# Tuning a minibinder against a bacterial thioredoxin

The target was thioredoxin from a Deltaproteobacteria bacterium: MKKKTVLLVMLLTIMSFTFSNQTSLSQPLLDKRFPKDIAQSPLPKLLDFGAGTCIPCKAMAPILKELAEEYKGRVEIRIIEVYQEKELTRINGIRLIPTQIFFDSKNKEVFRHQGFMDKEEIKKVFDKMRVK

The starting design was a 63-residue minibinder: DDDYEEDFKLLAYFDYKVENYAKNPEDVEKIYLETLRKARDKSPEFREIIKKQYLQDVLSFLN

The two are predicted to dock like this:
């Protein structure tokens, strides 16, 4: 009687332990929303989804180049070529280009904009995110 | 997934044609109407995306 009860409790605890280990011990996988070179960066991120054949997307490129220099070491800024980077484009749910997506230092999407976005508009978003 | 990729191919067609052949907003409109004919069996949501892309390109000429 007591031996069967102890065995049942031990089996239940063993099953609970192994189940918890399987589900709770998974390391976070590399976040597929980001290019590999910045996926583990602790910095806030700006992704601009565009294409070299898209007129308003081409207008974004010099702005983002200037901002990448100005915010070096403070924000990760990347231009994503949507016709080449199809998986990144799909995972981020891009339907219209250009599209800018802003992520905080915890990789939470905090803002998204569709269309051309000028330098001052981008800097206002960085200020609201308290980018240092 | 296949629909998403085909939709983006049609956007790529539109972008390419506008960049290489459009000299004014009227040319952009002609290319837009051509693209809509290719998209007639696509969802209303996708046709609205094409329209938004068209409007951005027209505004780029008026800037």
């Amino acid at each position: 009687m007591k031996k069967k009860t102890v065995l049942l409790v031990m089996l239940l605890t063993i099953m609970s332990f192994t189940f918890s280990n399987q589900t709770s011990l998974s390391q976070p996988l590399l976040d597929k929303r980001f290019p590999k070179d910045i996926a583990q960066s602790p910095l806030p991120k700006l992704l601009d989804f565009g294409a070299g054949t898209c007129i308003p997307c081409k207008a974004m490129a010099p702005i983002l180049k200037e901002l990448a220099e100005e915010y070096k070491g403070r924000v990760e800024i990347r231009i994503i070529e949507v016709y080449q980077e199809k998986e990144l484009t799909r995972i981020n749910g891009i339907r219209l280009i250009p599209t800018q997506i802003f992520f905080d230092s915890k990789n939470k999407e905090v803002f998204r904009h569709q269309g051309f976005m000028d330098k001052e508009e981008i800097k206002k978003v960085f200020d609201k995110m308290r980018v240092k | 997934d296949d629909d998403y990729e085909e939709d983006f191919k049609l956007l790529a067609y539109f972008d390419y044609k506008v960049e290489n052949y459009a000299k004014n907003p009227e040319d952009v409109e002609k290319i837009y109407l051509e693209t809509l004919r290719k998209a007639r069996d696509k969802s209303p949501e996708f046709r609205e995306i094409i329209k938004k892309q068209y409007l951005q390109d027209v505004l780029s000429f008026l800037n």

The site included the target's T53 to K58 stretch, a patch around Y83, the basic residues R90 and R95, and the hydrophobic pair L96 and I97. Binder helix 1 ran from the target's R90 past Y83 to K58, while helix 3 covered its I55, P56, L96 and I97. All structures and binding effects here were computed, not measured.

## Contacts along helices 1 and 3

When the first trial put A12Q/Q56K into the binder, predicted affinity fell sharply. Binder A12 had rested against target Y83, and binder Q56 had hydrogen bonded to the backbone of target I97. The variant could not be placed reliably. Crowding at position 12 or loss of that bond could have been responsible, and the starting design remained the current lead.

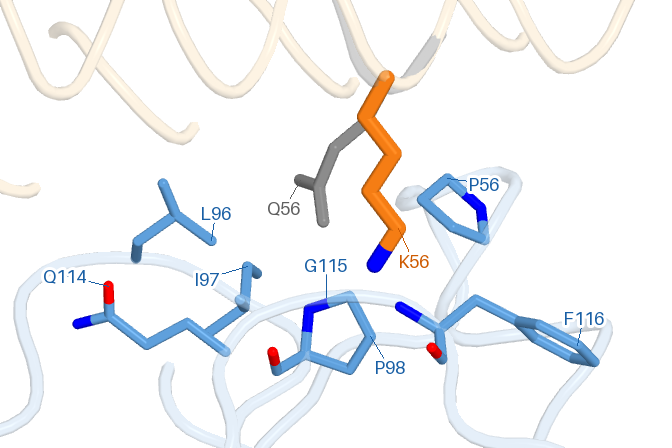
Q56K overlaid on the earlier pose near target P56, I97 and F116, with the old side chain gray, the new one orange and target residues blue. In every panel, a dashed line is a polar contact in that particular model; only those that persist from model to model count as bonds in the text.

The modelled grip of the D3E variant tightened, making it the current lead. Neither side chain made a lasting contact with the target, but the binder's neighboring D2 gained a salt bridge to target R90. The benefit may have been indirect, since glutamate generally suits a helix better than aspartate.

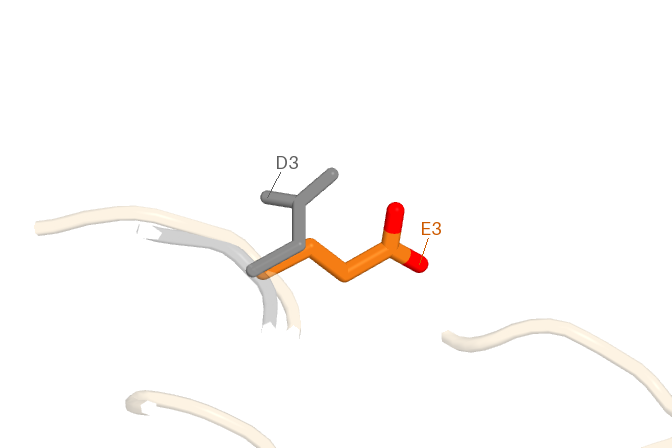
D3E, with no target residue near enough to be drawn.

For I49S/K52R, predicted affinity declined. Binder I49 had leaned on target R95 and L96, and binder K52 had also touched L96. No dependable binding mode emerged. A small, polar serine would plausibly cover that leucine less well than isoleucine did, although the arginine could also have contributed.

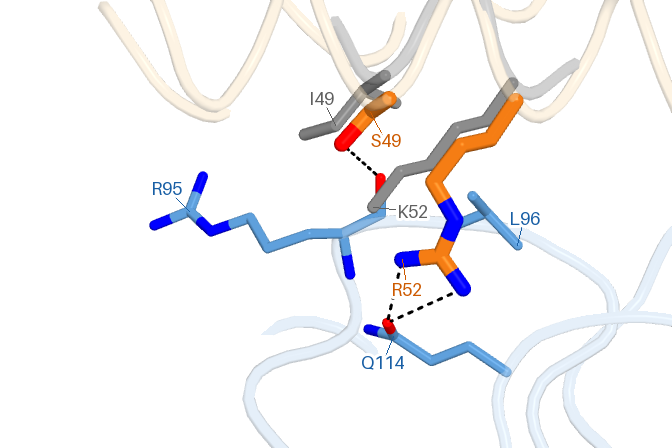
I49S/K52R beside target R95, L96 and Q114.

The D57Y trial flagged a large predicted loss of affinity. The binder's aspartate had only grazed target I55 and P56, yet replacing it with a bulky ring left the complex without a well-defined structure. The contacts alone did not explain why.

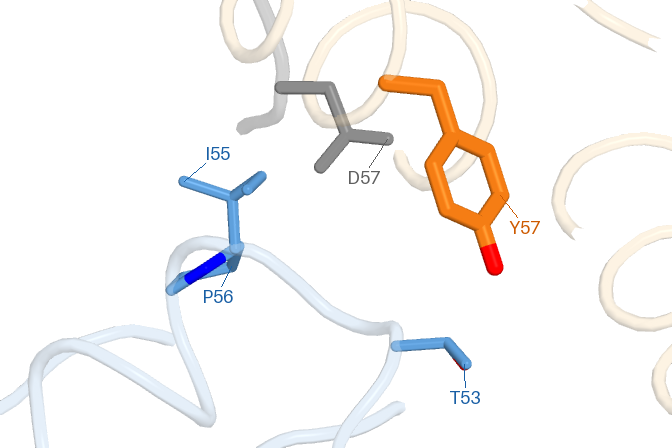
D57Y near target T53, I55 and P56.

With Y4M in the binder, the complex was expected to be much less stable. The tyrosine had lain against target R90 and R95 while hydrogen bonding to the target backbone at T89 and I94. Methionine has neither the ring nor the hydroxyl, which probably explains why this variant found no convincing fit.

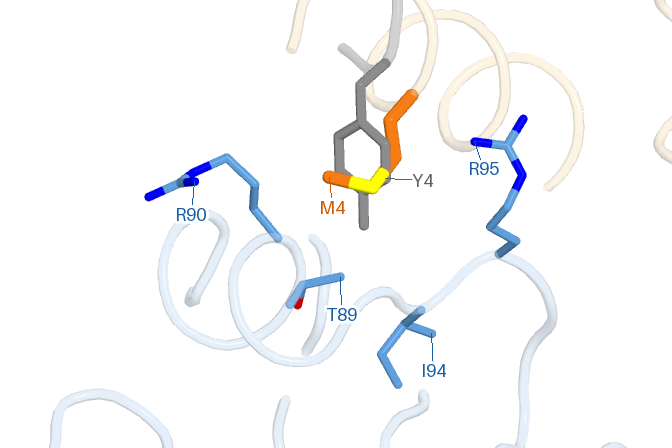
Y4M among target T89, R90, I94 and R95.

## Around the target's Y83, R95 and I55

Putting F8M/S60F into the binder raised predicted affinity, and both mutations were carried forward. Binder F8 had touched target V82, Y83, T89 and I94, of which methionine kept only Y83. At binder position 60, serine had reached just target I55, whereas phenylalanine spread over I55, P56, A59 and F116.

Binder F61 also settled onto target I55, and at target R90 a backbone hydrogen bond from binder D1 replaced the D2 salt bridge. The wider hydrophobic cover from F60 was an appealing explanation, but neither mutation was tested alone.

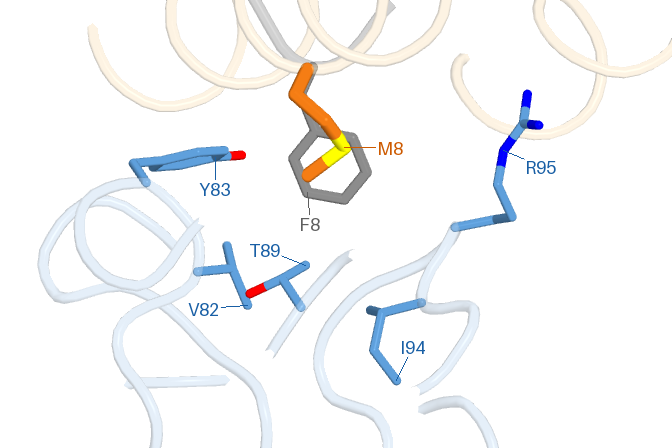
F8M beside target V82, Y83, T89 and I94.

The computed grip of D7T/F60Y loosened greatly. Neutral threonine gave up the salt bridge from binder D7 to target R95, and the new tyrosine retained only target I55. Binder I49 and K52 also lost target L96, while binder F61 lost target I55. The missing charge, a hydroxyl on a nonpolar patch, or both may have unsettled the interface.

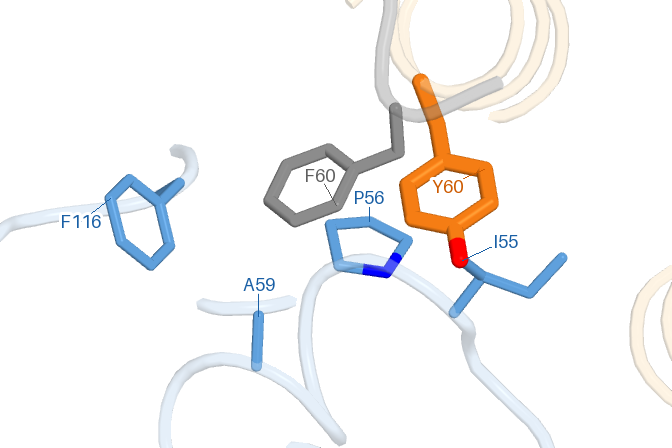
F60Y near target I55, P56, A59 and F116.

For Y4M/L11F, predicted affinity declined steeply. Binder Y4 had been bonded to the backbone of target I94, and binder L11 had sat against target Y83. The variant had no trustworthy placement. Because Y4M had already been damaging alone, this trial said little about phenylalanine at position 11.

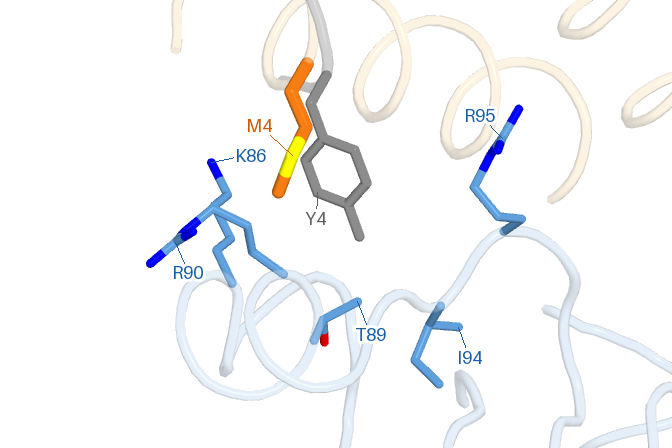
Y4M with target K86, T89, R90, I94 and R95.

D57Y, now tried on the current lead, again signalled a large loss in computed affinity. This time the ring lay on target I55 and P56, and binder Q56 gained a hydrogen bond to the backbone of target F116. However, binder Q53 stopped packing against target I97, and binder D1 lost its bond to target R90. The ring may have fitted only at the expense of other contacts.

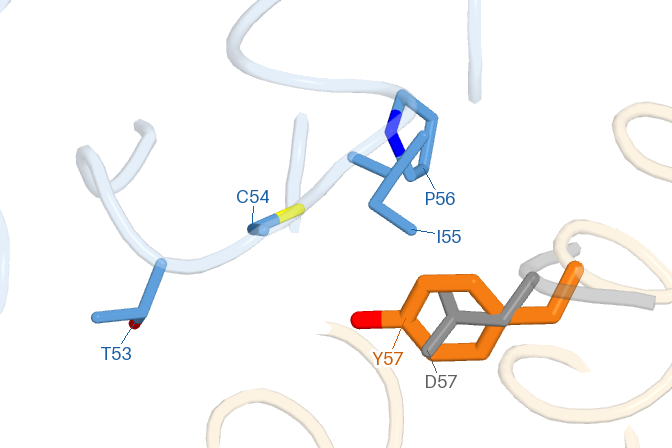
D57Y alongside target T53, C54, I55 and P56.

Once the binder acquired M8W, the modelled complex was far less stable. Methionine had touched target Y83, and tryptophan added the target's V82, T89, I94, R95 and I97. That broader footprint did not account for the loss, though the large, rigid ring may have kept the helix from seating well.

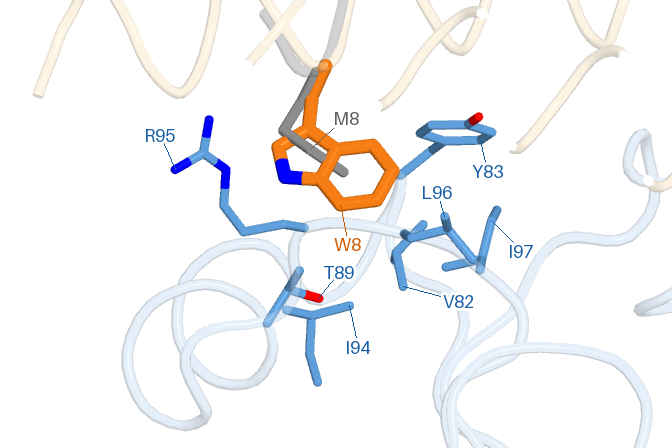
M8W among target V82, Y83, T89, I94, R95 and I97.

When L11D went into the binder, predicted affinity dropped heavily. Leucine had nestled against target Y83 and hydrogen bonded to it through its own backbone, whereas the aspartate variant gave no reliable complex. Burying a charge in place of a hydrophobic side chain is usually costly, and was a likely cause here.

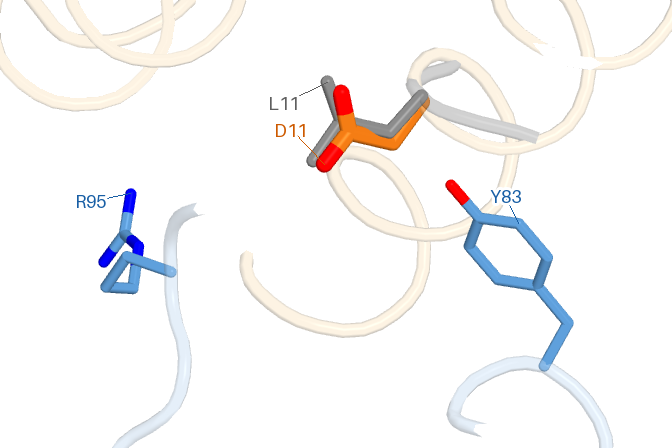
L11D overlaid on the earlier pose, near target Y83 and R95.

## Beside the target's K58

The predicted grip of E19R loosened considerably. Binder E19 had touched target T53 and formed a salt bridge with target K58. Arginine kept the T53 contact and bonded to the backbone of target G52, but it placed a positive charge beside the lysine. Repulsion probably outweighed the new bond, and binder D1 also lost its link to target R90.

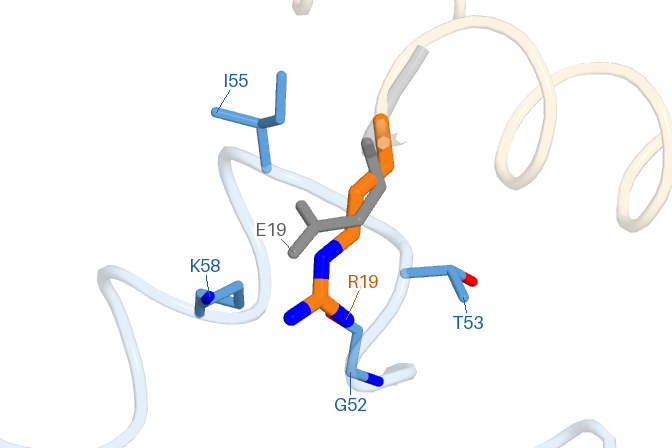
E19R beside target G52, T53, I55 and K58.

For E19M/F46Y, computed affinity improved, and this variant became the current lead. Methionine traded the salt bridge for packing across target T53, C54, I55 and K58, and binder L11 gained contact with target I97. Binder position 46 only brushed target R95 with either ring. A flexible, uncharged side chain seemed to suit position 19, though a contribution from F46Y could not be excluded.

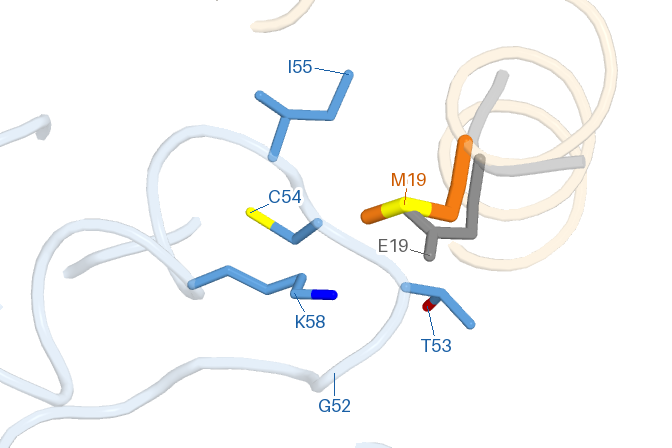
E19M beside target T53, C54, I55 and K58.

## The flanks of helices 1 and 3

K52L/D57Y raised a flag for a large predicted affinity loss. Leucine touched target L96 as lysine had, and tyrosine covered target I55 and P56 where aspartate had skimmed P56. Meanwhile, binder D7 lost its salt bridge to target R95, and binder L11 and Q53 no longer packed against target I97. Its earlier results made D57Y the likelier cause.

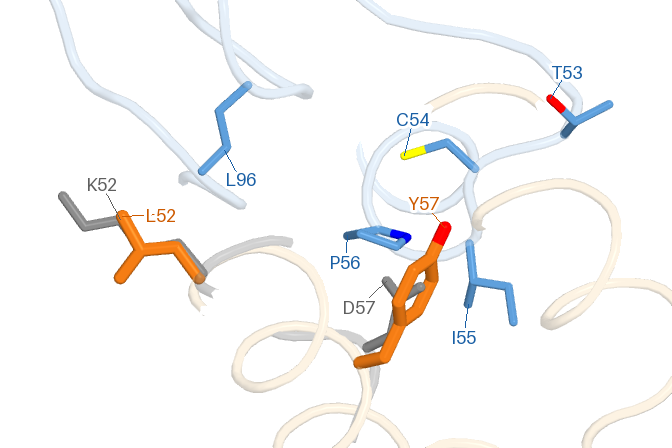
K52L/D57Y with target I55, P56 and L96.

With E5D/A12G, the complex was predicted to be less stable. In the current lead, binder E5 formed salt bridges with target K86 and R90, which the shorter aspartate apparently could not reach. Glycine kept the backbone bond to target Y83 but lost alanine's packing, and binder L11 slipped off target I97. Both mutations also tend to weaken helices, so either could have mattered.

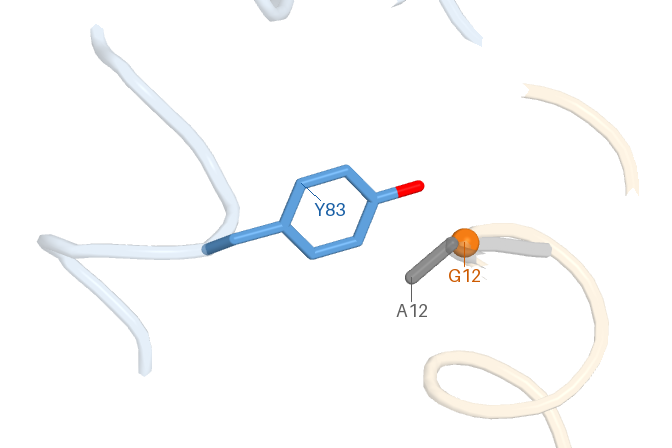
A12G next to target Y83.

Introducing Y16K/D57Y lowered predicted affinity. Binder K16 rested on target T53, which Y16 had scarcely reached, and binder Y57 again met target I55 and P56. Binder Q56 gained target G115, but binder D15 lost its packing against target T53, as did binder L11 and Q53 against target I97. The decline was milder than in the earlier D57Y trials, but Y16K was never tested alone.

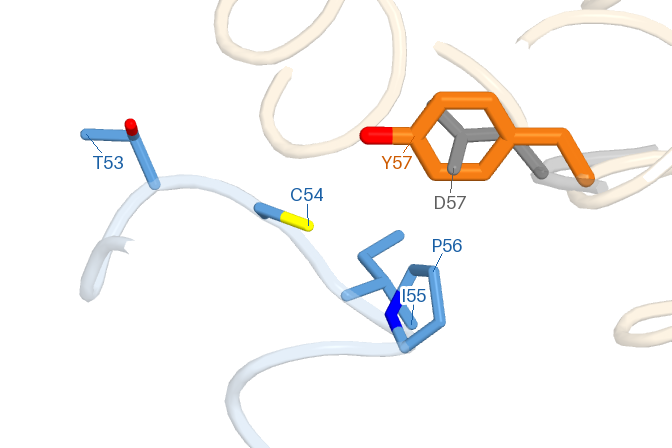
D57Y near target T53, C54, I55 and P56.

The modelled grip of D7E/D57Y was much looser. Glutamate preserved the salt bridge to target R95, and tyrosine took its familiar place on target I55 and P56. Binder Y4 lost contact with R95 and binder F61 with I55, again consistent with the new ring disturbing the wider fit.

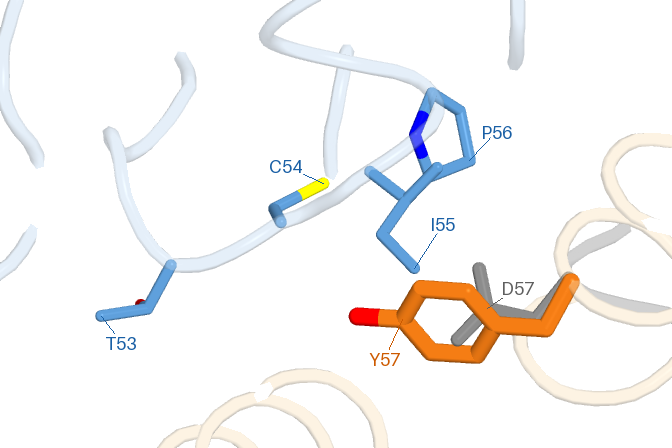
D57Y beside the target stretch from T53 to P56.

For E5Y/M8Q, predicted affinity declined sharply. Tyrosine lay against target K86 and R90 and hydrogen bonded to target E87, but sacrificed the glutamate's salt bridges. Polar glutamine only skimmed target V82, Y83 and I94, where methionine had packed against V82, and binder L11 lost target I97. Weaker charge pairing and poorer hydrophobic contact were both plausible causes.

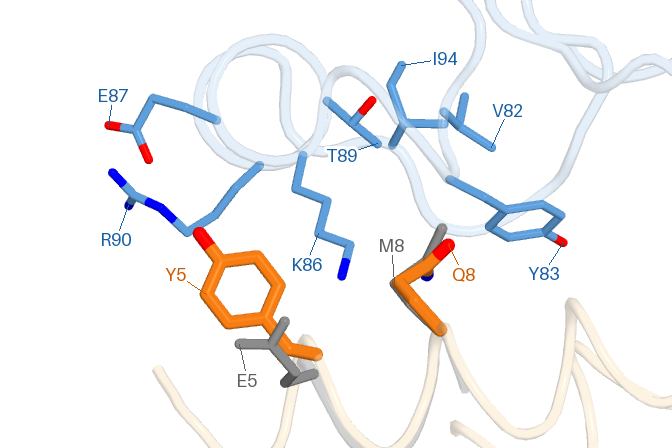
E5Y/M8Q among target V82, Y83, K86, E87 and R90.

## The whole interface

The best design carried D3E/F8M/E19M/F46Y/S60F and was predicted to bind far better than the start, with a confidently modelled interface. Its sequence was: DDEYEEDMKLLAYFDYKVMNYAKNPEDVEKIYLETLRKARDKSPEYREIIKKQYLQDVLFFLN

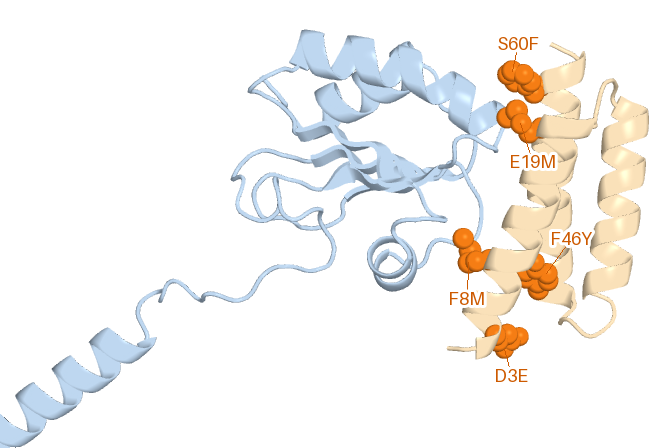
The final complex, with the target pale blue, the binder pale orange and side chains that differ from the start as orange spheres.

On binder helix 1, the predictions favor tyrosine at position 4, bonding to the target backbone at T89 and I94, and acidic residues at 5 and 7 facing target K86, R90 and R95. They favor moderately sized hydrophobic side chains at 8 and 11, alanine at 12 against target Y83, and methionine at 19 beside target K58. Binder D15 also bonded to Y83, though it was never varied.

On helix 3, the favored design covered target L96 with I49 and K52, and target I55 with F60 and F61. Its Q53 and Q56 supplied amide hydrogen bonds to the backbone of target I97.

Single mutations in the binder argue against methionine at 4, tryptophan at 8, aspartate at 11, arginine at 19 and tyrosine at 57. Preferences drawn from paired mutations are less certain. Extra bulk deserves particular caution, since M8W and D57Y could both touch more of this target and were still predicted to bind it far more weakly.